# Tuning a nanobody against 4a-hydroxytetrahydrobiopterin dehydratase

The target was 4a-hydroxytetrahydrobiopterin dehydratase from Sphingomonas.

Target sequence: MDIPDGWAASADGKAIDKSFAFADFSEAFGFLTRVAMHAEKIDHHPEFTSVWNKVDFRLTSHDASGVTDRDAALARAIDKLAGQ

Starting nanobody, numbered sequentially along the chain: EVQLVESGGGLVQPGGSLRLSCAASGFDVRLWTIAWFRQAPGKEREGVSGIDILRGSTYYADSVKGRFTISSDNAKNTVYLQMNSLRPEDTAVYYCAREYLFARNFGDESEYDYWGKGTLVTVSS

In silico complex, binder last:
Amino acid sequence: MDIPDGWAASADGKAIDKSFAFADFSEAFGFLTRVAMHAEKIDHHPEFTSVWNKVDFRLTSHDASGVTDRDAALARAIDKLAGQ
Amino acid sequence: EVQLVESGGGLVQPGGSLRLSCAASGFDVRLWTIAWFRQAPGKEREGVSGIDILRGSTYYADSVKGRFTISSDNAKNTVYLQMNSLRPEDTAVYYCAREYLFARNFGDESEYDYWGKGTLVTVSS
Repeated sequence: MDIPDGWAASADGKAIDKSFAFADFSEAFGFLTRVAMHAEKIDHHPEFTSVWNKVDFRLTSHDASGVTDRDAALARAIDKLAGQ
Repeated sequence: EVQLVESGGGLVQPGGSLRLSCAASGFDVRLWTIAWFRQAPGKEREGVSGIDILRGSTYYADSVKGRFTISSDNAKNTVYLQMNSLRPEDTAVYYCAREYLFARNFGDESEYDYWGKGTLVTVSS
């Protein structure tokens, strides 16, 4: 399982986290919307926090009580959608 | 990887000046609040100054107003702290830090999640 650059393990090791920043709320929300559509398509959804121009993600697989290849795949998709 | 590297510390006489640098990598300093904190021996770490470039906001602790100036060079992705009229009580390890998501109080260290290793400033009489 290859975790993409910039994603960090949570304190308990059961999730991976990454924050993203944009020029304004519109850009951040548009990015989040595209992530949401992808997450729904693959039936794997992140936890997220959105504050103005920032979005923080937490990825985990609840059925596995930890990080799996599905989380890594979603992380790569999020990175791609952010403009890499 | 998010990194913050401080430099520019050293030994200086009272009344002297130093410029500290906080070189950032892995993120754009224009999009995140960056702040300077300091910790003197036997004291708690305290906020010194902060800058939010996107909103055009700056913060200074009362103890440094008029003597310290925070600025940035966006092309170098670096934030500076110009320290003038230095006093022995300014002796401390100085840290730069990046806000978690949105710092409401620039001087509250709990709102920052990435920290440099610090640079020592000694103002000796």

Every structure and outcome here reflects a prediction model's view of the interface, and none was measured in a lab.

## Trial 1: L31->P

The first mutation put proline in place of the binder's L31, a CDR1 residue that rested against the target's A21. The L31->P variant was predicted to bind far more weakly than the starting design, which remained the reference, meaning the best design so far.

The model could not place the variant on the target with confidence. Proline is shorter than leucine and restricts the backbone, so it may have cost both reach and loop shape.

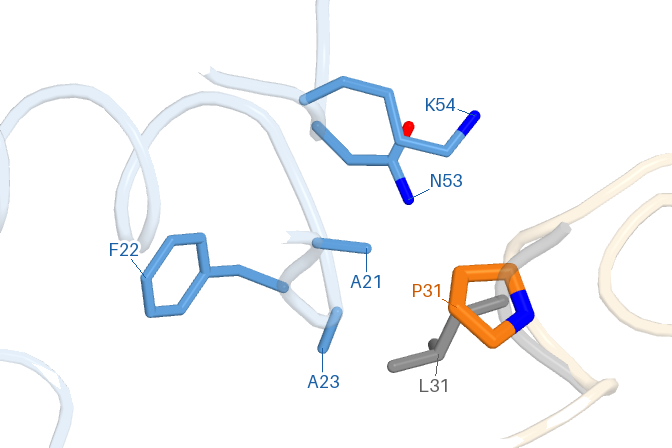
L31->P laid onto the earlier design's pose near target A21, N53 and K54, with the old side chain in gray, the new one in orange and target residues in blue. Throughout, dashed lines are the polar contacts of just the one model drawn; the text goes by what most predictions agree on, which may be fewer bonds.

## Trial 2: R55->L

In CDR2, the binder's R55 lay against the target's W52, and this trial changed it to leucine. The prediction placed R55->L far below the reference.

No reliable binding arrangement emerged. Arginine can lay its long chain and flat, charged tip along a tryptophan ring, and a short, branched leucine probably could not reproduce that fit.

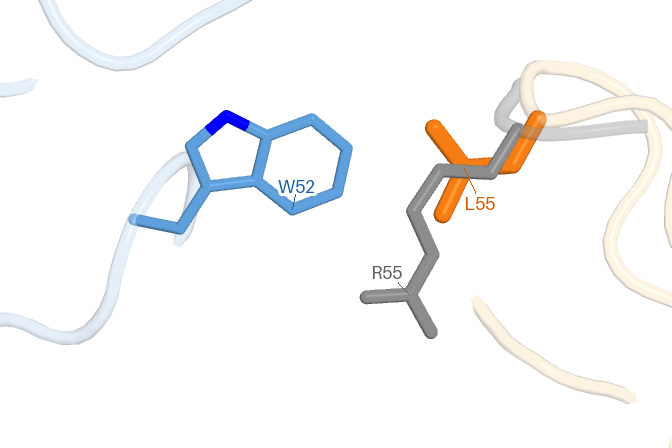
R55->L laid onto the earlier design's pose, beside target W52.

## Trial 3: Y100->F and L101->I

Two CDR3 residues changed together, Y100->F and L101->I. Y100 had touched and hydrogen bonded to the target's D56, while L101 had contacted target T49, K54 and D56 and made a backbone hydrogen bond to K54. The pair probably left the binder holding the target far less tightly.

The modelled complex was too uncertain to read. Phenylalanine lacks tyrosine's hydrogen-bonding hydroxyl, and isoleucine branches closer to the backbone than leucine. Either change could have been responsible.

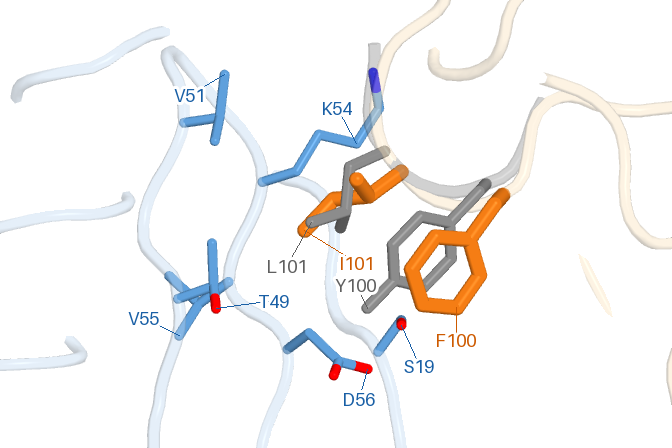
Y100->F and L101->I with target S19, T49, V51, K54, V55 and D56.

## Trial 4: E99->Y

The binder's E99, in CDR3, formed a salt bridge with the target's K54 and was replaced by tyrosine. In this model, E99->Y appeared to make the nanobody much worse at binding.

The variant had no dependable pose. A bulky, neutral ring cannot form a salt bridge, so the target's lysine presumably lost an important partner.

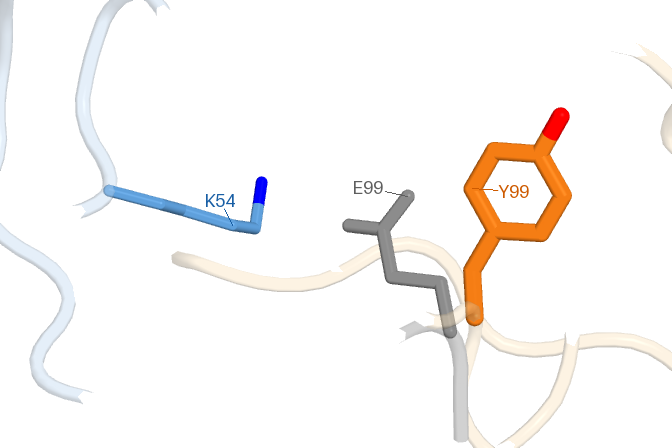
E99->Y next to target K54.

## Trial 5: L31->G

This trial returned to the binder's L31, the leucine against target A21, and substituted glycine. Predicted affinity fell sharply relative to the reference.

Again the model was unsure where the binder sat. Glycine loosens a backbone whereas proline stiffens it, yet both fared badly. That suggested a shared cause, the loss of leucine's hydrophobic side chain.

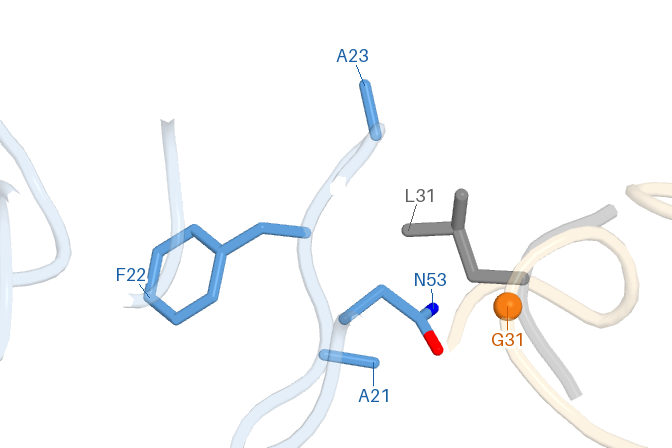
L31->G with target A21, F22, A23 and N53.

## Trial 6: E99->D

Aspartate replaced the binder's E99, the salt-bridge partner of target K54, keeping the negative charge on a side chain one carbon shorter. The E99->D variant was expected to bind far more weakly than the reference.

No trustworthy complex was found. Taken with the tyrosine result, this implied that position 99 needed both a negative charge and enough length to deliver it to the lysine.

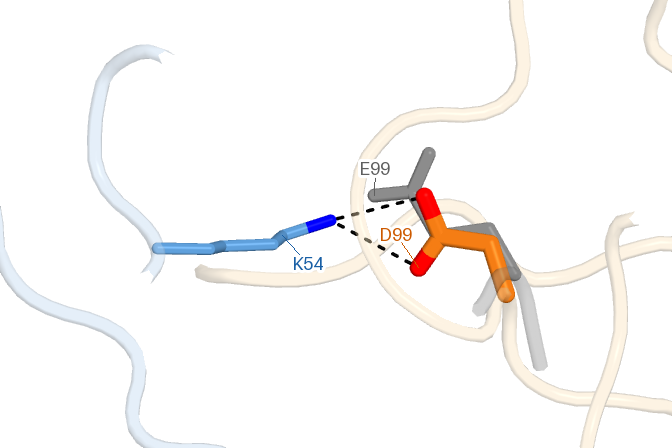
E99->D next to target K54.

## Trial 7: F102->Y

The binder's F102, in CDR3, leaned on the target's V51 and W52, and the mutation to tyrosine added a hydroxyl to its ring. The prediction put F102->Y above the reference, and it became the new reference.

Y102 touched the same two residues and made no new hydrogen bond to the target, so the contacts did not explain the gain. One possibility is that a polar tip suited a partly exposed position while the ring preserved the hydrophobic contact.

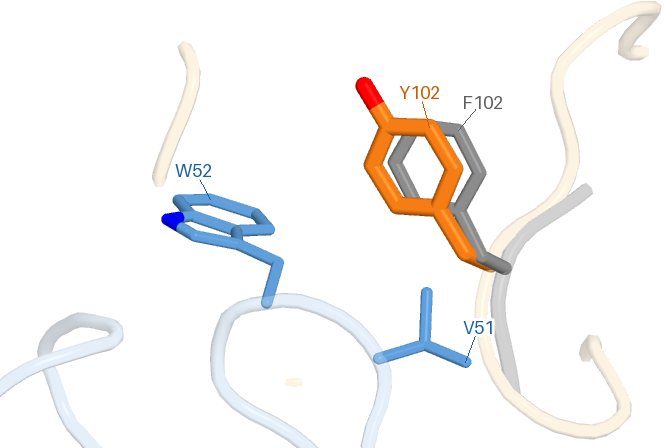
F102->Y with target V51 and W52.

## Trial 8: L101->F

Next, phenylalanine replaced the binder's L101. In the current reference, that leucine touched target T49, V51, K54 and D56, with a backbone hydrogen bond to K54. L101->F probably left the binder gripping the target more tightly, and it was carried forward.

F101 gave up the hydrogen bond but kept the other contacts and added target S19 and V55. Elsewhere, binder W32 reached target F20 and binder L54 reached target N53, although binder R55 came close to the like-charged target K54. The broad ring likely covered the target's strands more completely than leucine had.

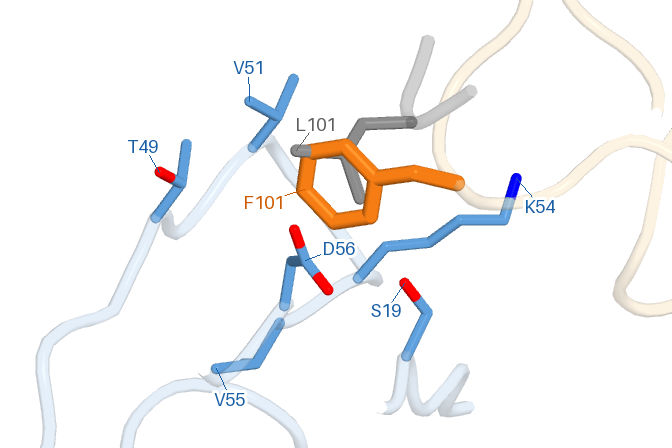
L101->F with target S19, T49, V51, K54, V55 and D56.

## Trial 9: L31->P

Proline was tried again at the binder's L31, which still touched target A21, now with F101 and Y102 in place. In the model, L31->P appeared to leave the binder far worse at binding than the reference.

This time the contacts could be read. P31 touched A21 and made backbone hydrogen bonds to target N53 and K54. However, binder L54 lost target W52 and N53, and binder R55 moved away from target K54. The proline seemed to disturb how neighboring CDR2 sat, and the added hydrogen bonds did not compensate.

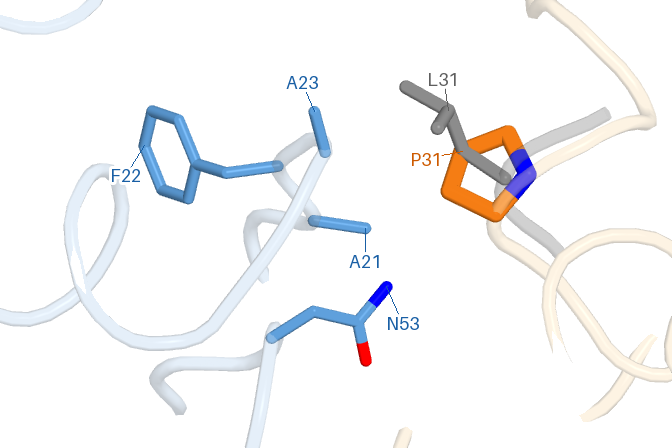
L31->P with target A21, F22, A23 and N53.

## Trial 10: Y102->R

The binder's Y102, by now touching only target V51, was changed to arginine. Computed affinity decreased relative to the reference.

R102 still reached V51, while binder L54 lost its contact with target N53. A flexible, charged side chain was probably a poorer cover for valine than an aromatic ring, and it gained no salt bridge in return.

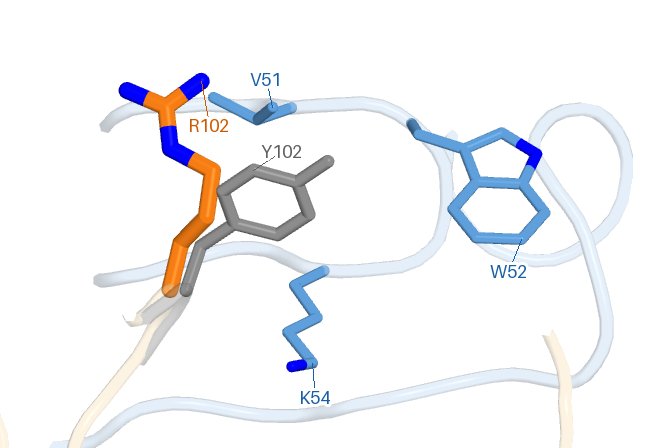
Y102->R with target V51, W52 and K54.

## Trial 11: Y100->L and Y102->I

Two binder tyrosines changed at once, Y100->L and Y102->I. In the reference, Y100 touched target S19 and D56, hydrogen bonded to D56 and the K18 backbone, and bonded to S19 through its own backbone. Y102 rested on target V51. The double variant was predicted to bind much more weakly.

L100 made no lasting contact with the target, whereas I102 touched V51 and K54. Binder R55 also left the vicinity of K54. Losing the polar network at position 100 was the likelier cause, though the two mutations were not tested separately.

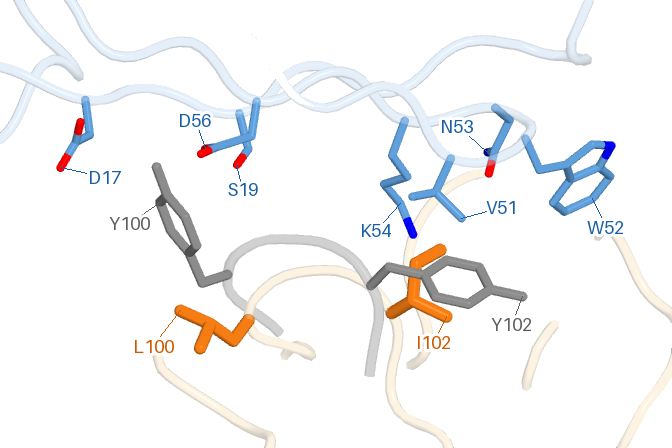
Y100->L and Y102->I with target D17, S19, V51, W52, K54 and D56.

## Trial 12: W32->F

In CDR1, the binder's W32 spread across target S19, F20, A21 and K54, and this trial swapped it for phenylalanine. The model placed W32->F far below the reference.

The variant's position on the target became uncertain. Aromatic character alone was apparently insufficient, perhaps because it took tryptophan's larger double ring to span this patch.

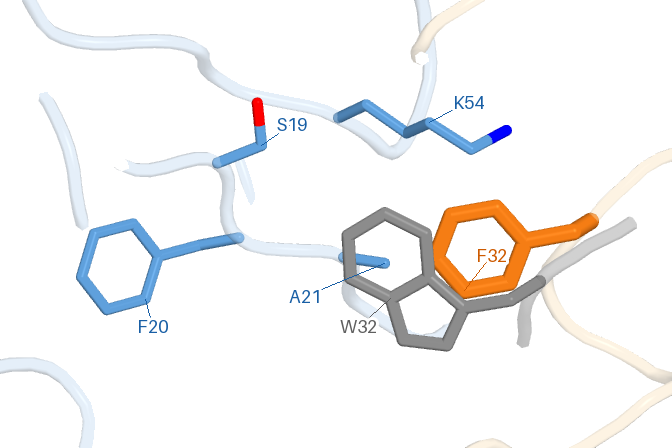
W32->F with target S19, F20, A21 and K54.

## Trial 13: F101->N

Asparagine replaced the binder's F101, which covered target S19, T49, V51, K54, V55 and D56. By prediction, F101->N left the binder attached far less tightly.

The model settled on no convincing complex. Although several of those target residues are polar, the site seemed to favor a large nonpolar surface, which a small amide could not supply.

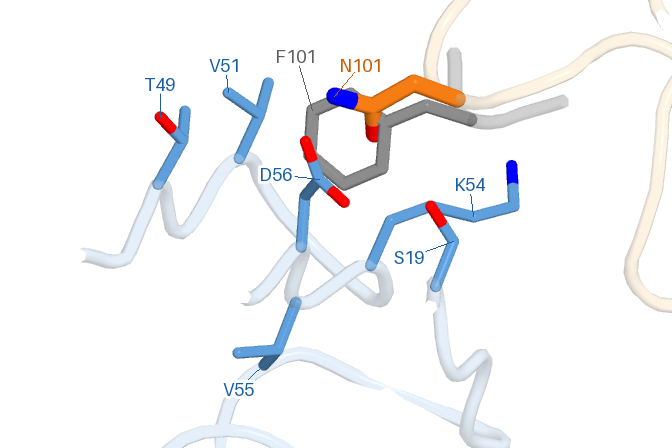
F101->N with target S19, T49, V51, K54, V55 and D56.

## Trial 14: Y100->R and D113->R

This trial introduced two arginines into CDR3, Y100->R and D113->R. Y100 had hydrogen bonded to target K18, S19 and D56, while D113 had no persistent contact with the target. In this model, the pair appeared to make the binder far better at binding, and the variant became the reference.

R100 formed salt bridges with target D17 and D56 and kept the backbone hydrogen bond to S19. R113 made another salt bridge to D17. The gain plausibly came from matching this acidic patch with positive charge while removing a nearby negative one. Neither mutation was tried alone, so the credit belonged to the pair.

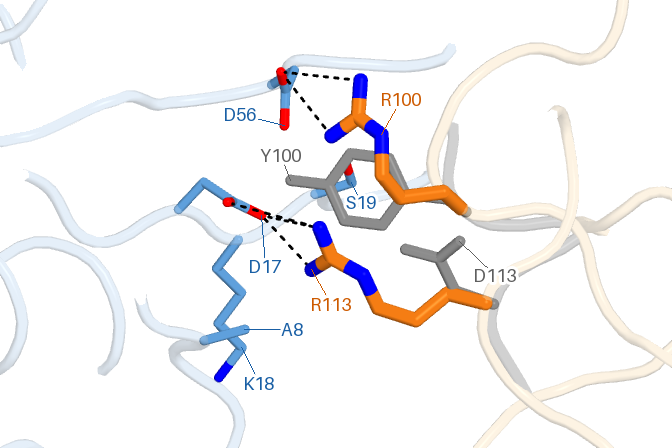
Y100->R and D113->R with target A8, D17, K18, S19 and D56.

## Trial 15: F101->L and A103->V

Here F101->L restored the binder's original leucine, and A103->V enlarged a nearby CDR3 residue. F101 had covered the target patch around T49, V51 and K54, while A103 had made no regular contact. Predicted affinity dropped steeply relative to the reference.

L101 kept most of the ring's contacts but lost target S19, and V103 did not engage the target. Binder E99 gained some contact with target K54, but R100 and R113 both lost their salt bridges to target D17. The ring may have helped position the loop for those bridges, in keeping with its benefit in trial 8, although the valine could also have shifted it.

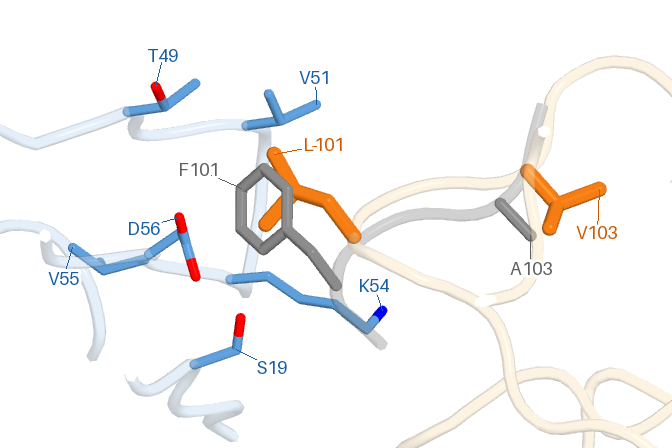
F101->L and A103->V with target S19, T49, V51, K54, V55 and D56.

## Trial 16: L31->I and R55->Y

The mutations L31->I and R55->Y altered CDR1 and CDR2 together. Binder L31 had touched target A21 and by now made a backbone hydrogen bond to target K54. Binder R55 had lain against target W52, close to the positive charge of K54. The variant was expected to bind far more weakly than the reference.

I31 still touched A21 but lacked the hydrogen bond, and Y55 still touched W52. Removing the like-charge pairing was evidently not enough to help overall. The surviving contacts may have fitted less well, but the loss could not be assigned to either mutation.

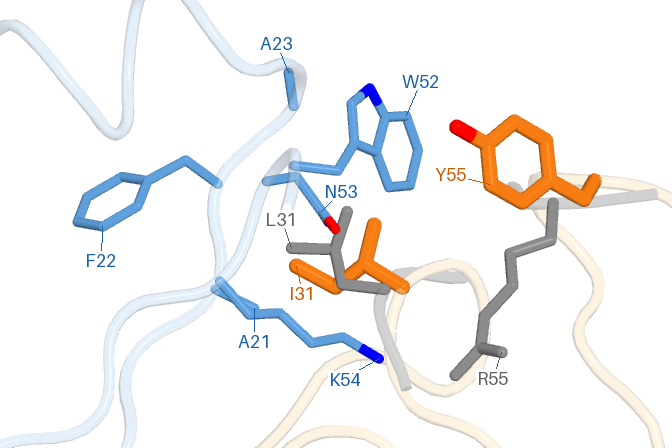
L31->I and R55->Y with target A21, F22, A23, W52, N53 and K54.

## Trial 17: R55->K and Y102->R

R55->K changed the binder residue beside target W52 and K54, while Y102->R changed the one against target V51. The prediction placed the combination below the reference.

K55 kept W52 and no longer sat near K54, and R102 kept V51. The backbone hydrogen bond to target K54 passed from binder L31 to F101. Y102->R alone had caused a comparable setback in trial 10, so it might account for this one. Lysine may therefore have been tolerable at position 55, though it was never isolated.

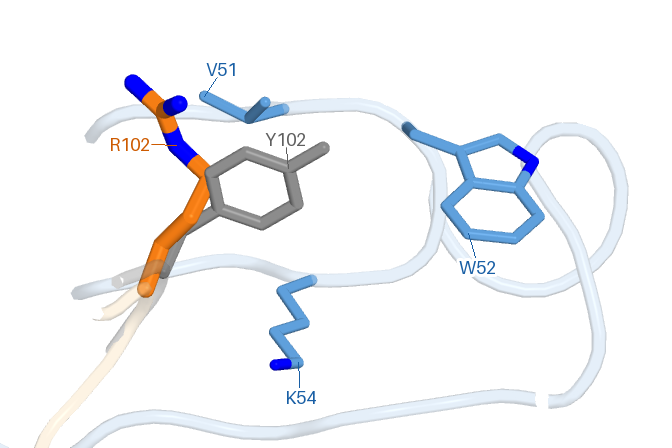
Y102->R with target V51, W52 and K54.

## Trial 18: R55->Y and F101->Q

This trial combined R55->Y, at the binder's contact with target W52, and F101->Q, at the ring that spanned target S19, T49, V51, K54, V55 and D56. Together they probably left the binder holding on far less tightly.

The model could not dock the variant reliably. Glutamine resembled the asparagine that had fared badly at position 101, and tyrosine at 55 had already appeared in a poor variant, so either or both could have contributed.

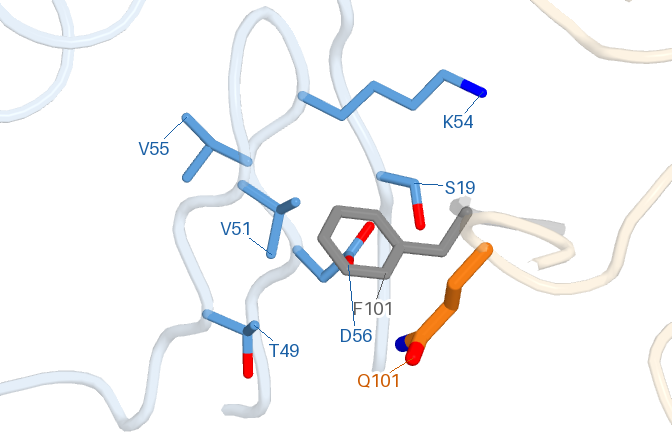
F101->Q with target S19, T49, V51, K54, V55 and D56.

## The final design

The best design came from trial 14 and carried Y100->R, L101->F, F102->Y and D113->R, all in CDR3. It was predicted to bind far better than the starting nanobody, with a confidently modelled interface.

Final sequence: EVQLVESGGGLVQPGGSLRLSCAASGFDVRLWTIAWFRQAPGKEREGVSGIDILRGSTYYADSVKGRFTISSDNAKNTVYLQMNSLRPEDTAVYYCARERFYARNFGDESEYRYWGKGTLVTVSS

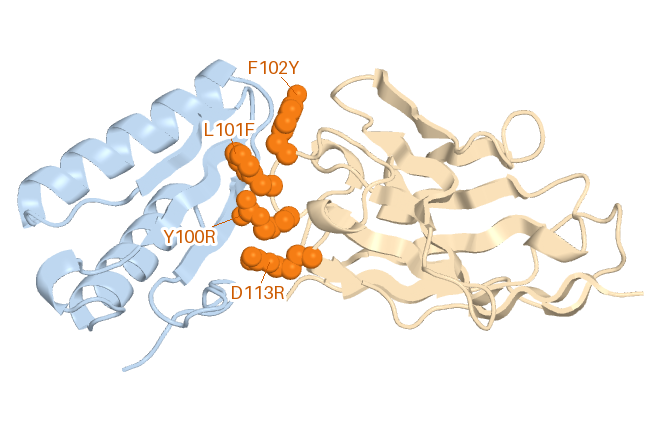
The whole final complex, with the target in pale blue, the binder in pale orange and the side chains that differ from the start as orange spheres.

## What this target wants from a binder

The predictions favored large rings against the target's strands: tryptophan at binder position 32 over target S19, F20, A21 and K54, phenylalanine at 101 over the patch including T49, V51 and V55, and tyrosine at 102 against V51. Around them, they favored well-placed charges. Glutamate at 99 reached target K54, and arginines at 100 and 113, tested only as a pair, engaged the acidic patch of D17 and D56.

In CDR1 and CDR2, the predictions favored keeping leucine at 31 against target A21 and arginine at 55 against target W52, even with K54 nearby. Binder L54 also touched W52 but was never varied.

The changes to avoid, by these predictions, were proline or glycine at 31, a smaller ring at 32, leucine at 55, a shorter or neutral residue at 99, a polar amide at 101 and arginine at 102. Nonpolar residues at 100 and tyrosine at 55 were also suspect, though each appeared only in double mutants.